The site on this acyl carrier protein from Burkholderiales posed a problem of mixed chemistry. An exposed tryptophan and several small nonpolar side chains lay among arginines and acidic residues, so a binder had to cover greasy surface while accommodating the charges around it. All structures and binding outcomes described here were computed, and no measured affinities support them.

Target sequence: MRPRLFREDQQLLALAALRVDDSICEFAREFDCRKVDTWIIRAVYEQLQMRLRHLHPAFPVRADDRLKEDLFLDDDDLEMDLVHEIEERTGRSLKDFSANPCRGKVVTVSDLVLFFQAQPKAESAT

Starting minibinder, 81 residues: PSEEEEEIRRLRQELRELGQDIFRMLLEEIENESGGDGDGDEDEYQLLHQQFEFQDIVENELNAFEMEALIEALKKIKEQQ

In silico complex, binder last:
């Protein structure tokens, strides 16, 4: 185990211990659920937990966690599998995000939720 | 995907949208009645818990017949508002 990766793991485990009573309901209450679809909230929460499952079976993610600086997810983690699984679960298309006001501004978990909320729903195959 | 798989996917998407619409309506009713009452916060939490339980059912537990029946029931609830 490399020292840098070990230090990151220890920070995440300490954070999880502080959040032992958190659930998806606590996470969802950090959003205005009149404006944000609860299916998107769930997809982001669960896919982030999947990425952290090597450390914790259900890591208690919070909306203000920074994807890179707090959760240690790099660009490859975010761009390869995670966002495509969220696209599939939510039906929010990643084909074109040029009009998305969150484009290039995704830092926190809440930014990621809002990014998908702003994406258009995918059309069915012709 | 087969025609049956596409129909199930369509039914599930319709359920997601109806369920989200009804959830928003119920959430707005709680917030309109909440004037700093602690019961409003607990009601919102309970509603969220019920929403995520509903999502589990929609995603994992229904066949097409059950989805069609639930869609019809939710449409009636939505129309009564």
């Amino acid at each position: 185990m490399r020292p840098r990766l070990f230090r990151e793991d220890q920070q995440l485990l300490a954070l999880a211990a502080l959040r032992v009573d958190d659930s998806i309901c606590e996470f969802a209450r950090e959003f205005d659920c009149r404006k944000v679809d609860t299916w998107i909230i769930r997809a982001v929460y669960e896919q982030l937990q999947m990425r952290l499952r090597h450390l914790h079976p259900a890591f208690p993610v919070r909306a203000d966690d920074r994807l890179k600086e707090d959760l240690f997810l790099d660009d490859d983690d975010l761009e390869m599998d995670l966002v495509h699984e969220i696209e599939e679960r939510t039906g929010r298309s990643l084909k074109d995000f040029s009009a998305n006001p969150c484009r290039g501004k995704v830092v926190t978990v809440s930014d990621l939720v809002l990014f998908f909320q702003a994406q258009p729903k995918a059309e069915s195959a012709t | 995907p087969s025609e049956e798989e596409e129909e199930i996917r369509r039914l599930r998407q319709e359920l997601r949208e109806l369920g989200q619409d009804i959830f928003r309506m119920l959430l707005e009713e709680i917030e309109n009645e909440s004037g700093g009452d602690g019961d409003g916060d607990e009601d919102e939490y309970q509603l969220l818990h019920q929403q995520f339980e509903f999502q589990d059912i929609v995603e994992n537990e229904l066949n097409a017949f059950e989805m069609e029946a639930l869609i019809e029931a939710l449409k009636k609830i939505k129309e009564q508002q």

Target residues are identified as such throughout; all others belong to the binder. In the starting model, binder helix 1 ran along target residues C33 to W39, with Q20 hydrogen-bonded to target T38. Helix 2 set L48 and F52 against the target helix carrying A28, while F54, Q55 and E59 gathered around target W39. Each design was made from, and compared with, the best sequence so far, called the parent sequence.

## Design 1: R16Q, F54Y, E59M

Together, R16Q, F54Y and E59M were predicted to be neutral, and the parent sequence was retained. All three positions bordered target W39. Q16 and M59 still rested on it, and Q16 added a backbone hydrogen bond, whereas Y54 only grazed it. Uncharged side chains apparently could also cover this tryptophan.

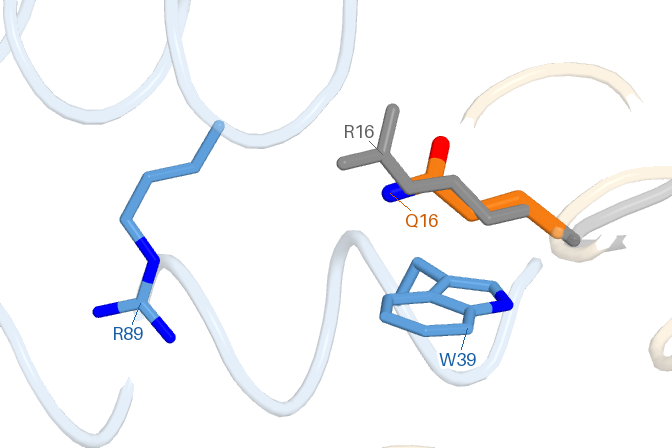
R16Q beside target W39 and R89, with the old side chain in gray, the new one in orange and target residues in blue. Throughout, dashed lines are the polar contacts of just the one model drawn; the description keeps to bonds found in a majority of the models.

## Design 2: I77E

The helix 3 swap I77E left predicted binding about the same and was not kept. Neither side chain made lasting contact with the target. Elsewhere, the salt bridge from E17 to target K121 disappeared, suggesting that it contributed little.

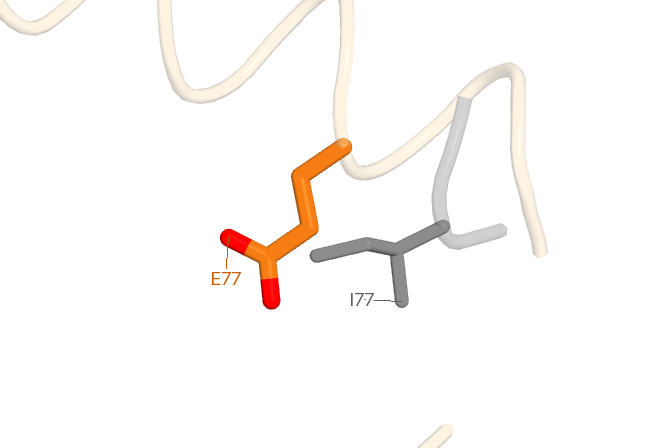
I77E, with no target residue near enough to draw.

## Design 3: Q20Y, Q51W, F54Y

Combining Q20Y, Q51W and F54Y was predicted to impair binding severely. Q20 had hydrogen-bonded to both the backbone and side chain of target T38; Y20 bonded instead to the backbone of target C33 and V36. W51 kept its bond to target T38, but Y54 lost target W39. The larger rings may have disturbed the fit around the threonine, although no single swap could be blamed.

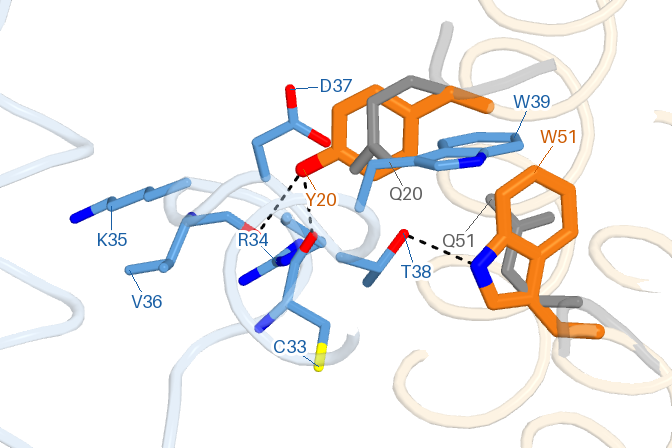
Q20Y and Q51W along the target segment from C33 to W39.

## Design 4: F23W

With F23W in helix 1, the modelled interaction got weaker. Tryptophan preserved the packing against target C33 and T38 and added a hydrogen bond to the cysteine's backbone. However, E28 slipped off target R34, and Y45 stopped packing against target E26. The extra bulk may have shifted the binder enough to outweigh the new bond.

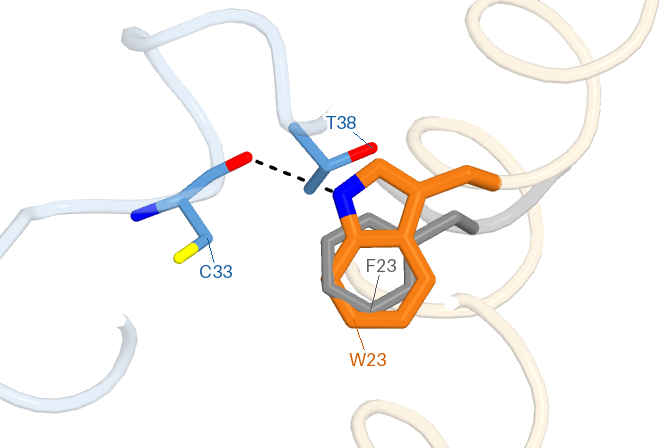
F23W next to target C33 and T38.

## Design 5: R16D, F23N, E59Q

The swaps R16D, F23N and E59Q were predicted to be strongly deleterious as a set. N23 gave up the phenylalanine's contacts with target C33 and T38. D16 still lay against target W39, but Q59 scarcely reached it and F54 lost it. Reduced nonpolar coverage of both patches was a plausible cause.

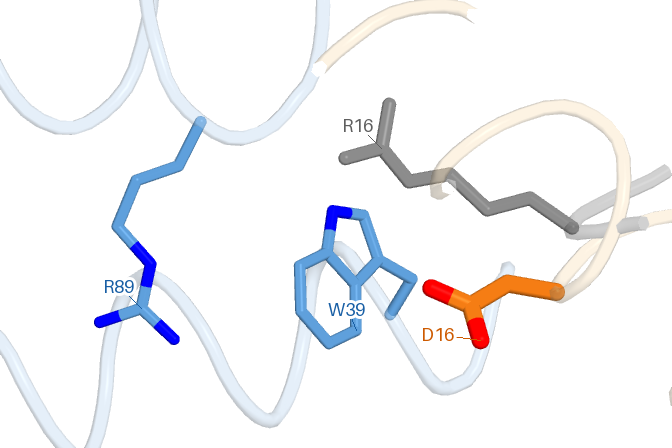
R16D with target W39 and R89.

## Design 6: L48V

L48V, in helix 2, was predicted to diminish binding. Leucine had reached target A28 and R29, whereas the shorter valine met only target C25, which F52 no longer touched. Valine is also hydrophobic, so its shorter reach or poorer helix propensity probably accounted for the cost.

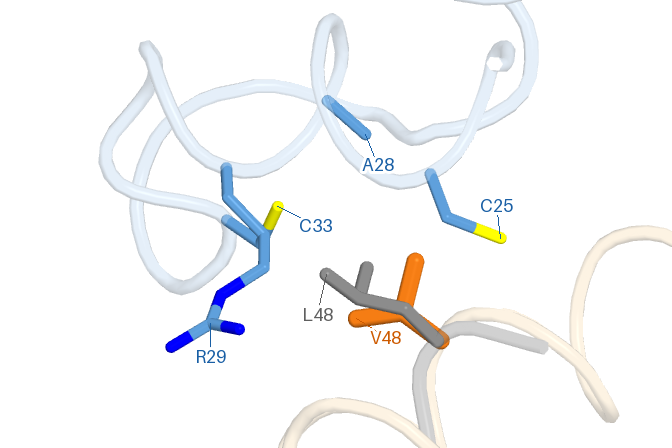
L48V among target C25, A28, R29 and C33.

## Design 7: Q20K, E28Y, L48Q

After Q20K, E28Y and L48Q, the modelled interaction got much weaker. K20 traded the hydrogen bonds to target T38 for a salt bridge with target D37, and brought its positive charge close to target K121. Y28 left target R34, while Q48 placed a polar amide against target A28 and bonded to its backbone. F23 and L27 both lost target C33. The new polar contacts seemed poor compensation, though the swaps' effects could not be separated.

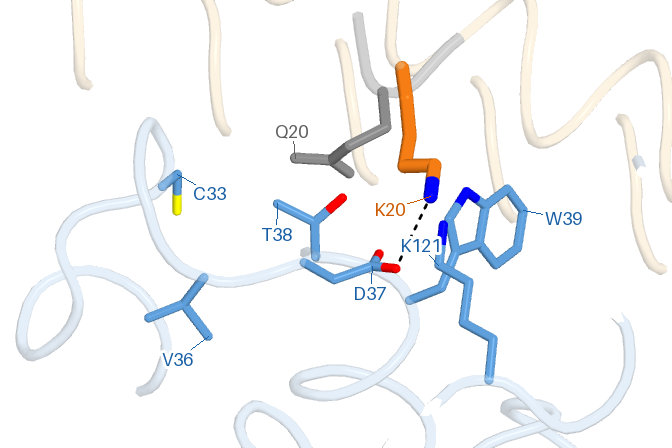
Q20K near target D37, T38, W39 and K121.

## Design 8: L48A

L48A alone was predicted to impair binding greatly. Alanine lost the contacts with target A28 and R29 and found no stable replacement, and neighboring Y45 and F52 each lost some packing. The penalty exceeded that of valine, consistent with a gap that widened as the side chain shrank.

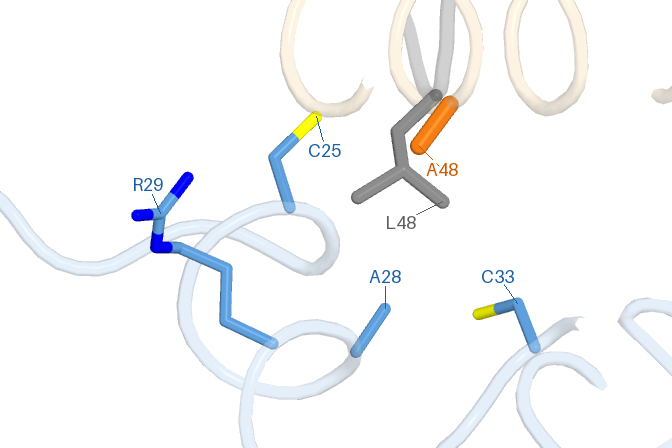
L48A with target C25, A28, R29 and C33.

## Design 9: L48Y

The swap L48Y was predicted to be deleterious. Tyrosine retained target A28 and R29 and also reached target C25 and C33, while D41 and E44 gained salt bridges to target R29. These added contacts did not explain the decline. Taken with the smaller replacements, the result suggested that leucine's shape suited this spot.

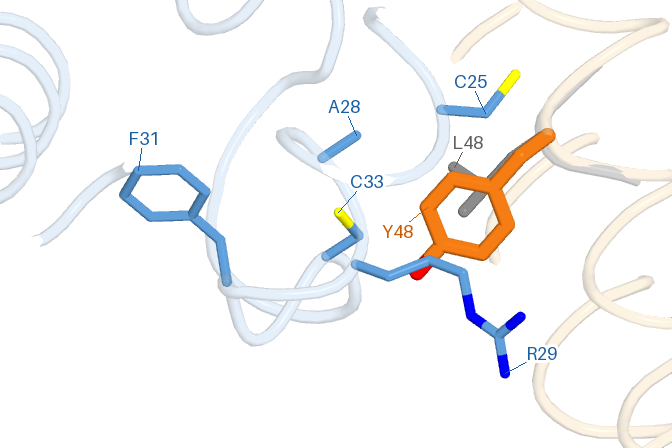
L48Y facing target C25, A28, R29, F31 and C33.

## Design 10: E44I

E44I, in helix 2, was predicted to improve binding, and this design became the parent sequence. Neither residue held a steady contact with the target, so the effect may have been indirect. Nearby D41 gained a salt bridge to target R29, while H49 loosened from target C25. Removing a negative charge one turn from D41 may have helped, but the same bridge had appeared in Designs 3 and 9 and could not by itself explain the gain.

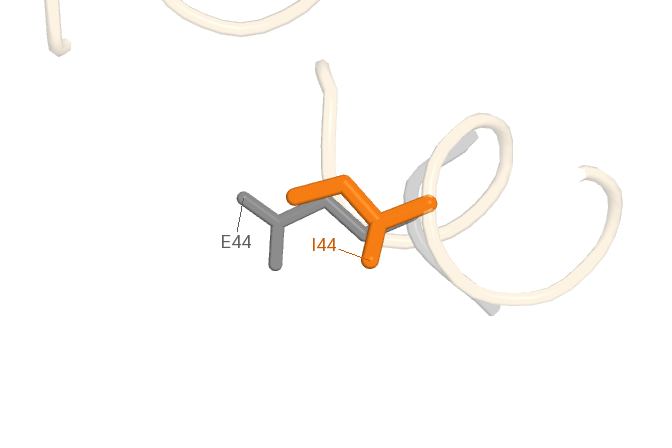
E44I, with no target residue within drawing distance.

## Design 11: E59L

On the new parent sequence, E59L was predicted to be neutral and was not carried forward. The glutamate's hydrogen bond to target W39 gave way to leucine packing on the same residue, and F54 lost its contact there. An indole offers both an NH group and a nonpolar face, which may have made the exchange an even one.

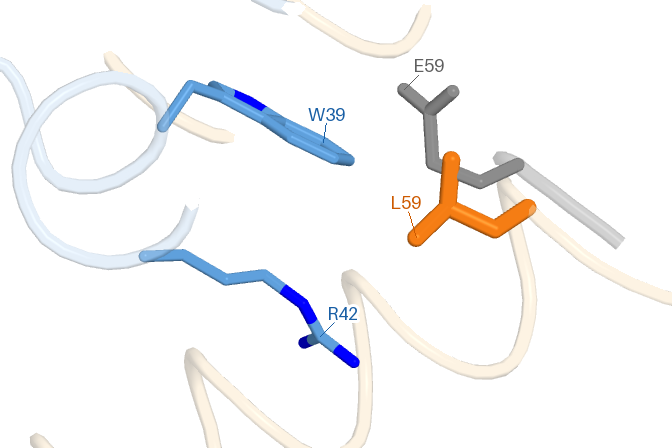
E59L beside target W39 and R42.

## Design 12: L15N, E17L, R24T

The helix 1 swaps L15N, E17L and R24T were together predicted to diminish binding. Position 15 stayed out of contact, and position 17 only brushed target K121 before and after. R24 had lain against target R34, which the short T24 hardly reached. That loss may have mattered, as may the low helix propensities of asparagine and threonine.

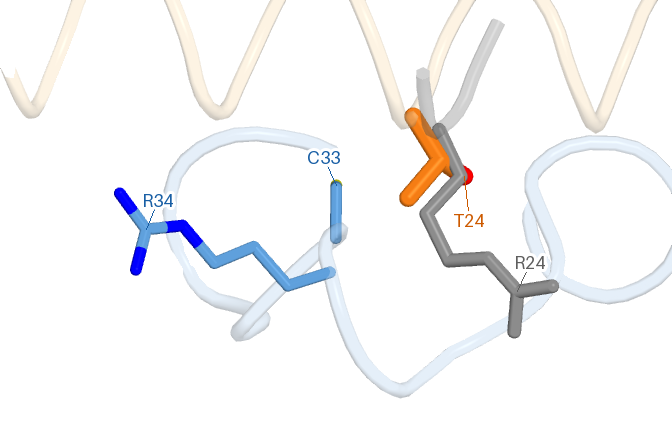
R24T with target C33 and R34.

## Design 13: F23Y, D41T, F52Q

The combination of F23Y, D41T and F52Q was predicted to be highly deleterious. The complex could not be modelled reliably, leaving the new contacts unknown. In the parent sequence, F23 covered target C33 and T38, D41 paired with target R29, and F52 nestled among target I24, C25, A28 and R42. Replacing that well-enclosed ring with an amide was a plausible cause, but was not tested alone.

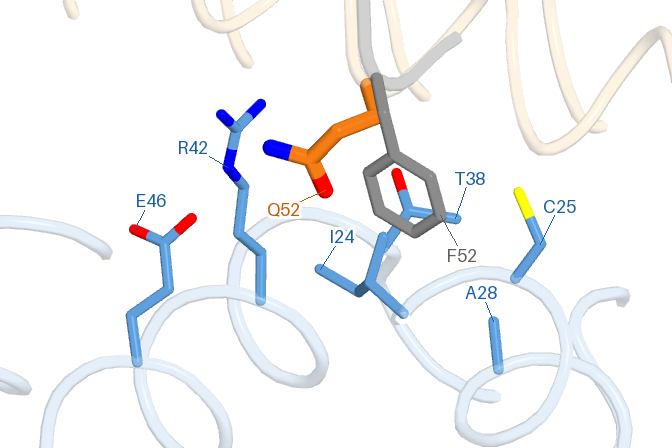
F52Q overlaid on the parent sequence's pose, near target I24, C25, A28, T38 and R42.

## Design 14: N32K

N32K made no appreciable difference to the modelled interaction and was set aside. This helix 1 position did not engage the target with either side chain, so the added charge had no evident partner.

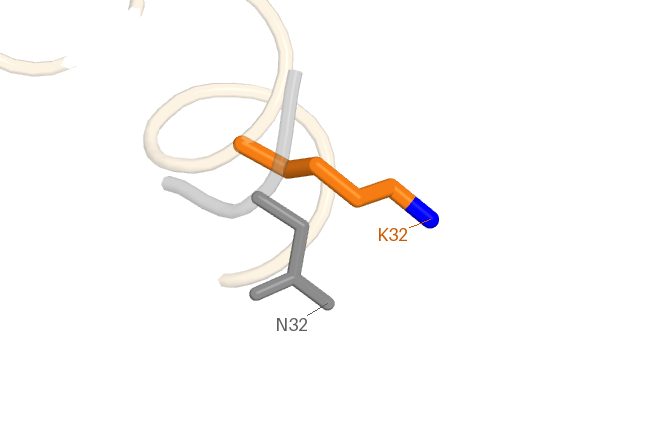
N32K, with no target residue close enough to appear.

## Design 15: R24L

R24L was predicted to be neutral, leaving the parent sequence unchanged. Leucine leaned on target R34 as arginine had, while several contacts elsewhere were gained or lost. Position 24 therefore seemed to need no positive charge, only enough hydrocarbon to reach its partner, which threonine had perhaps lacked.

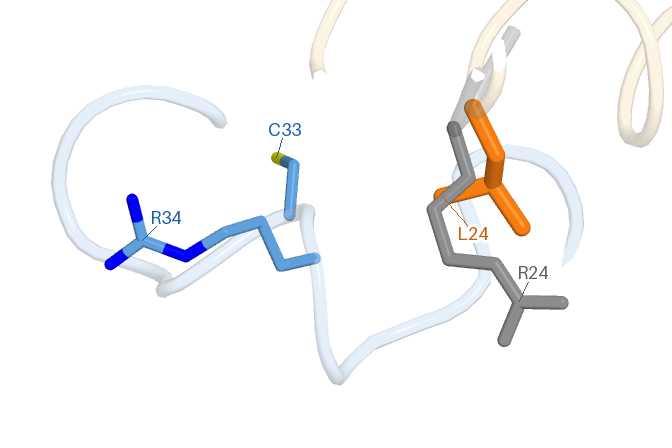
R24L alongside target C33 and R34.

## Design 16: L15V, H49F, F54H

With L15V, H49F and F54H, the modelled interaction became far weaker. V15 remained off the interface, and F49 made fuller contact with target C25 than histidine had. H54 lost target W39, and Q55 lost hydrogen bonds to target R42 and the target T38 backbone. Several of these losses had also occurred in neutral designs, so the contacts did not readily explain the size of the decline.

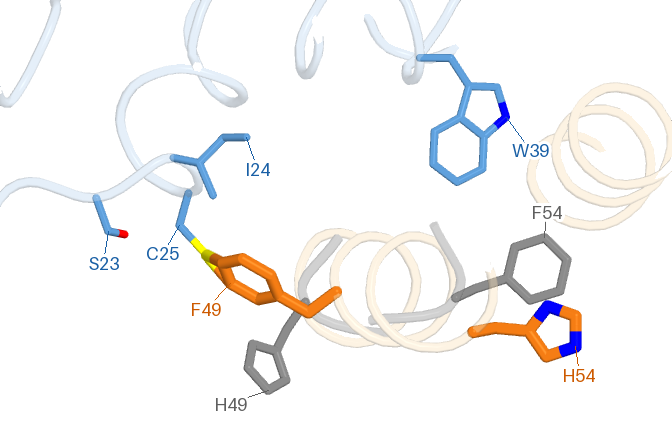
H49F and F54H with target S23, I24, C25 and W39.

## Design 17: E3P, R24L, Y45K

Introducing E3P, R24L and Y45K was predicted to boost binding, and all three entered the parent sequence. P3 lay outside the interface, L24 maintained contact with target R34, and K45 only skimmed target C25 and R29, where tyrosine had packed against the cysteine. R16 gained hydrogen bonds to target W39 and the target T90 backbone, while F52 and Q55 lost theirs to target R42. Since R24L alone had been neutral, the gain presumably involved one or both of the other swaps, although their local contacts offered no clear mechanism.

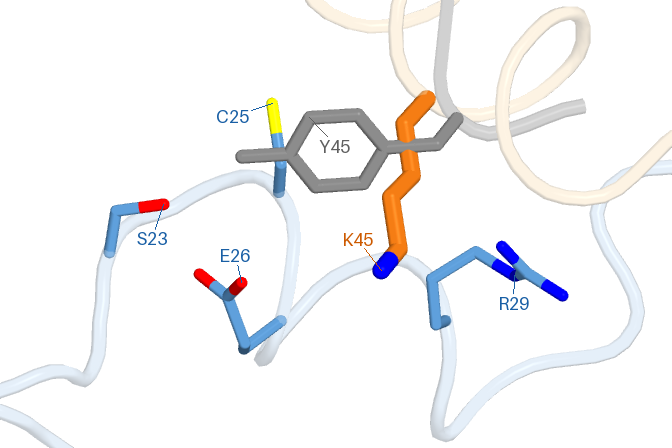
Y45K near target S23, C25, E26 and R29.

## Design 18: Q51I

The helix 2 swap Q51I was predicted to have little effect and was not adopted. Glutamine had both packed against and hydrogen-bonded to target T38, whereas isoleucine made only glancing contact. The bond was either dispensable or offset, perhaps by a new one from the D41 backbone to target R29.

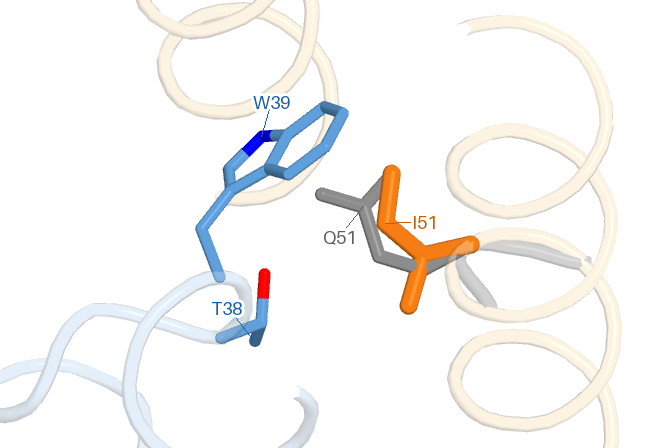
Q51I next to target T38 and W39.

## Design 19: E59R

E59R was predicted to impair binding and was not kept. In the parent sequence, E59 rested on target W39 and formed salt bridges with target R42 and R89, despite lying near target E46. Arginine lost those interactions and settled against target R89, a like charge. Because uncharged leucine and methionine had been tolerated in earlier backgrounds, repulsion and lost tryptophan coverage seemed likelier causes than removal of the acid alone.

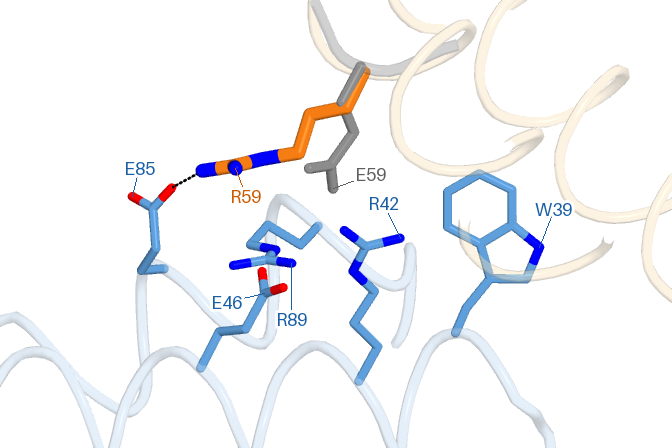
E59R among target W39, R42, E46, E85 and R89.

## The best design and what the predictions favored

Design 17, carrying E3P, R24L, E44I and Y45K, was the best overall. It was predicted to bind far better than the starting sequence, and its interface was modelled with confidence.

Final sequence: PSPEEEEIRRLRQELRELGQDIFLMLLEEIENESGGDGDGDEDIKQLLHQQFEFQDIVENELNAFEMEALIEALKKIKEQQ

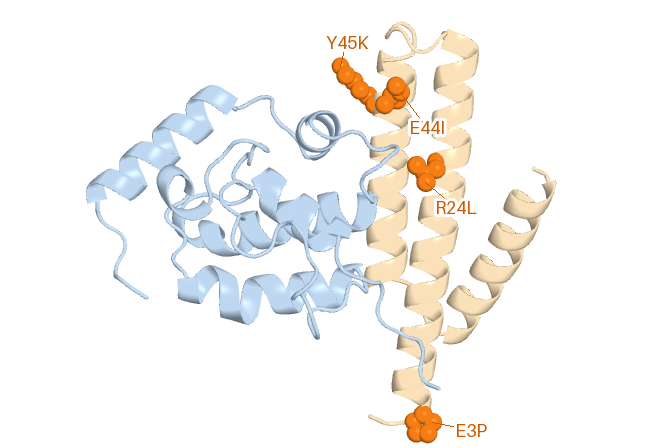
The whole final complex, with the target in pale blue, the binder in pale orange and side chains that differ from the start as orange spheres.

The predictions favored a closely fitted nonpolar center. The clearest preferences were for leucine at position 48, against target A28 and R29, and phenylalanine at 23, against target C33 and T38. Combined swaps gave less direct support for F52, between target I24, A28, T38 and R42, and for Q20, hydrogen-bonded to target T38.

Around this center, the best model met the target's arginines with both hydrocarbon and acid. L24, L27 and E31 engaged target R34; D41 and I44, by then in direct contact, engaged target R29; and D56 and E59 paired with target R42. R16, F54, Q55, V58 and E59 surrounded target W39, with position 59 accepting an acidic or a sizeable nonpolar side chain. Positions 32, 51 and 77 each tolerated the single swap tried.

The predictions disfavored shrinking or enlarging L48, enlarging F23 to tryptophan and placing arginine at 59, along with every combination that replaced Q20 or put an amide in place of F23 or F52. Extra hydrogen bonds and salt bridges did not rescue predicted binding when these central side chains were changed.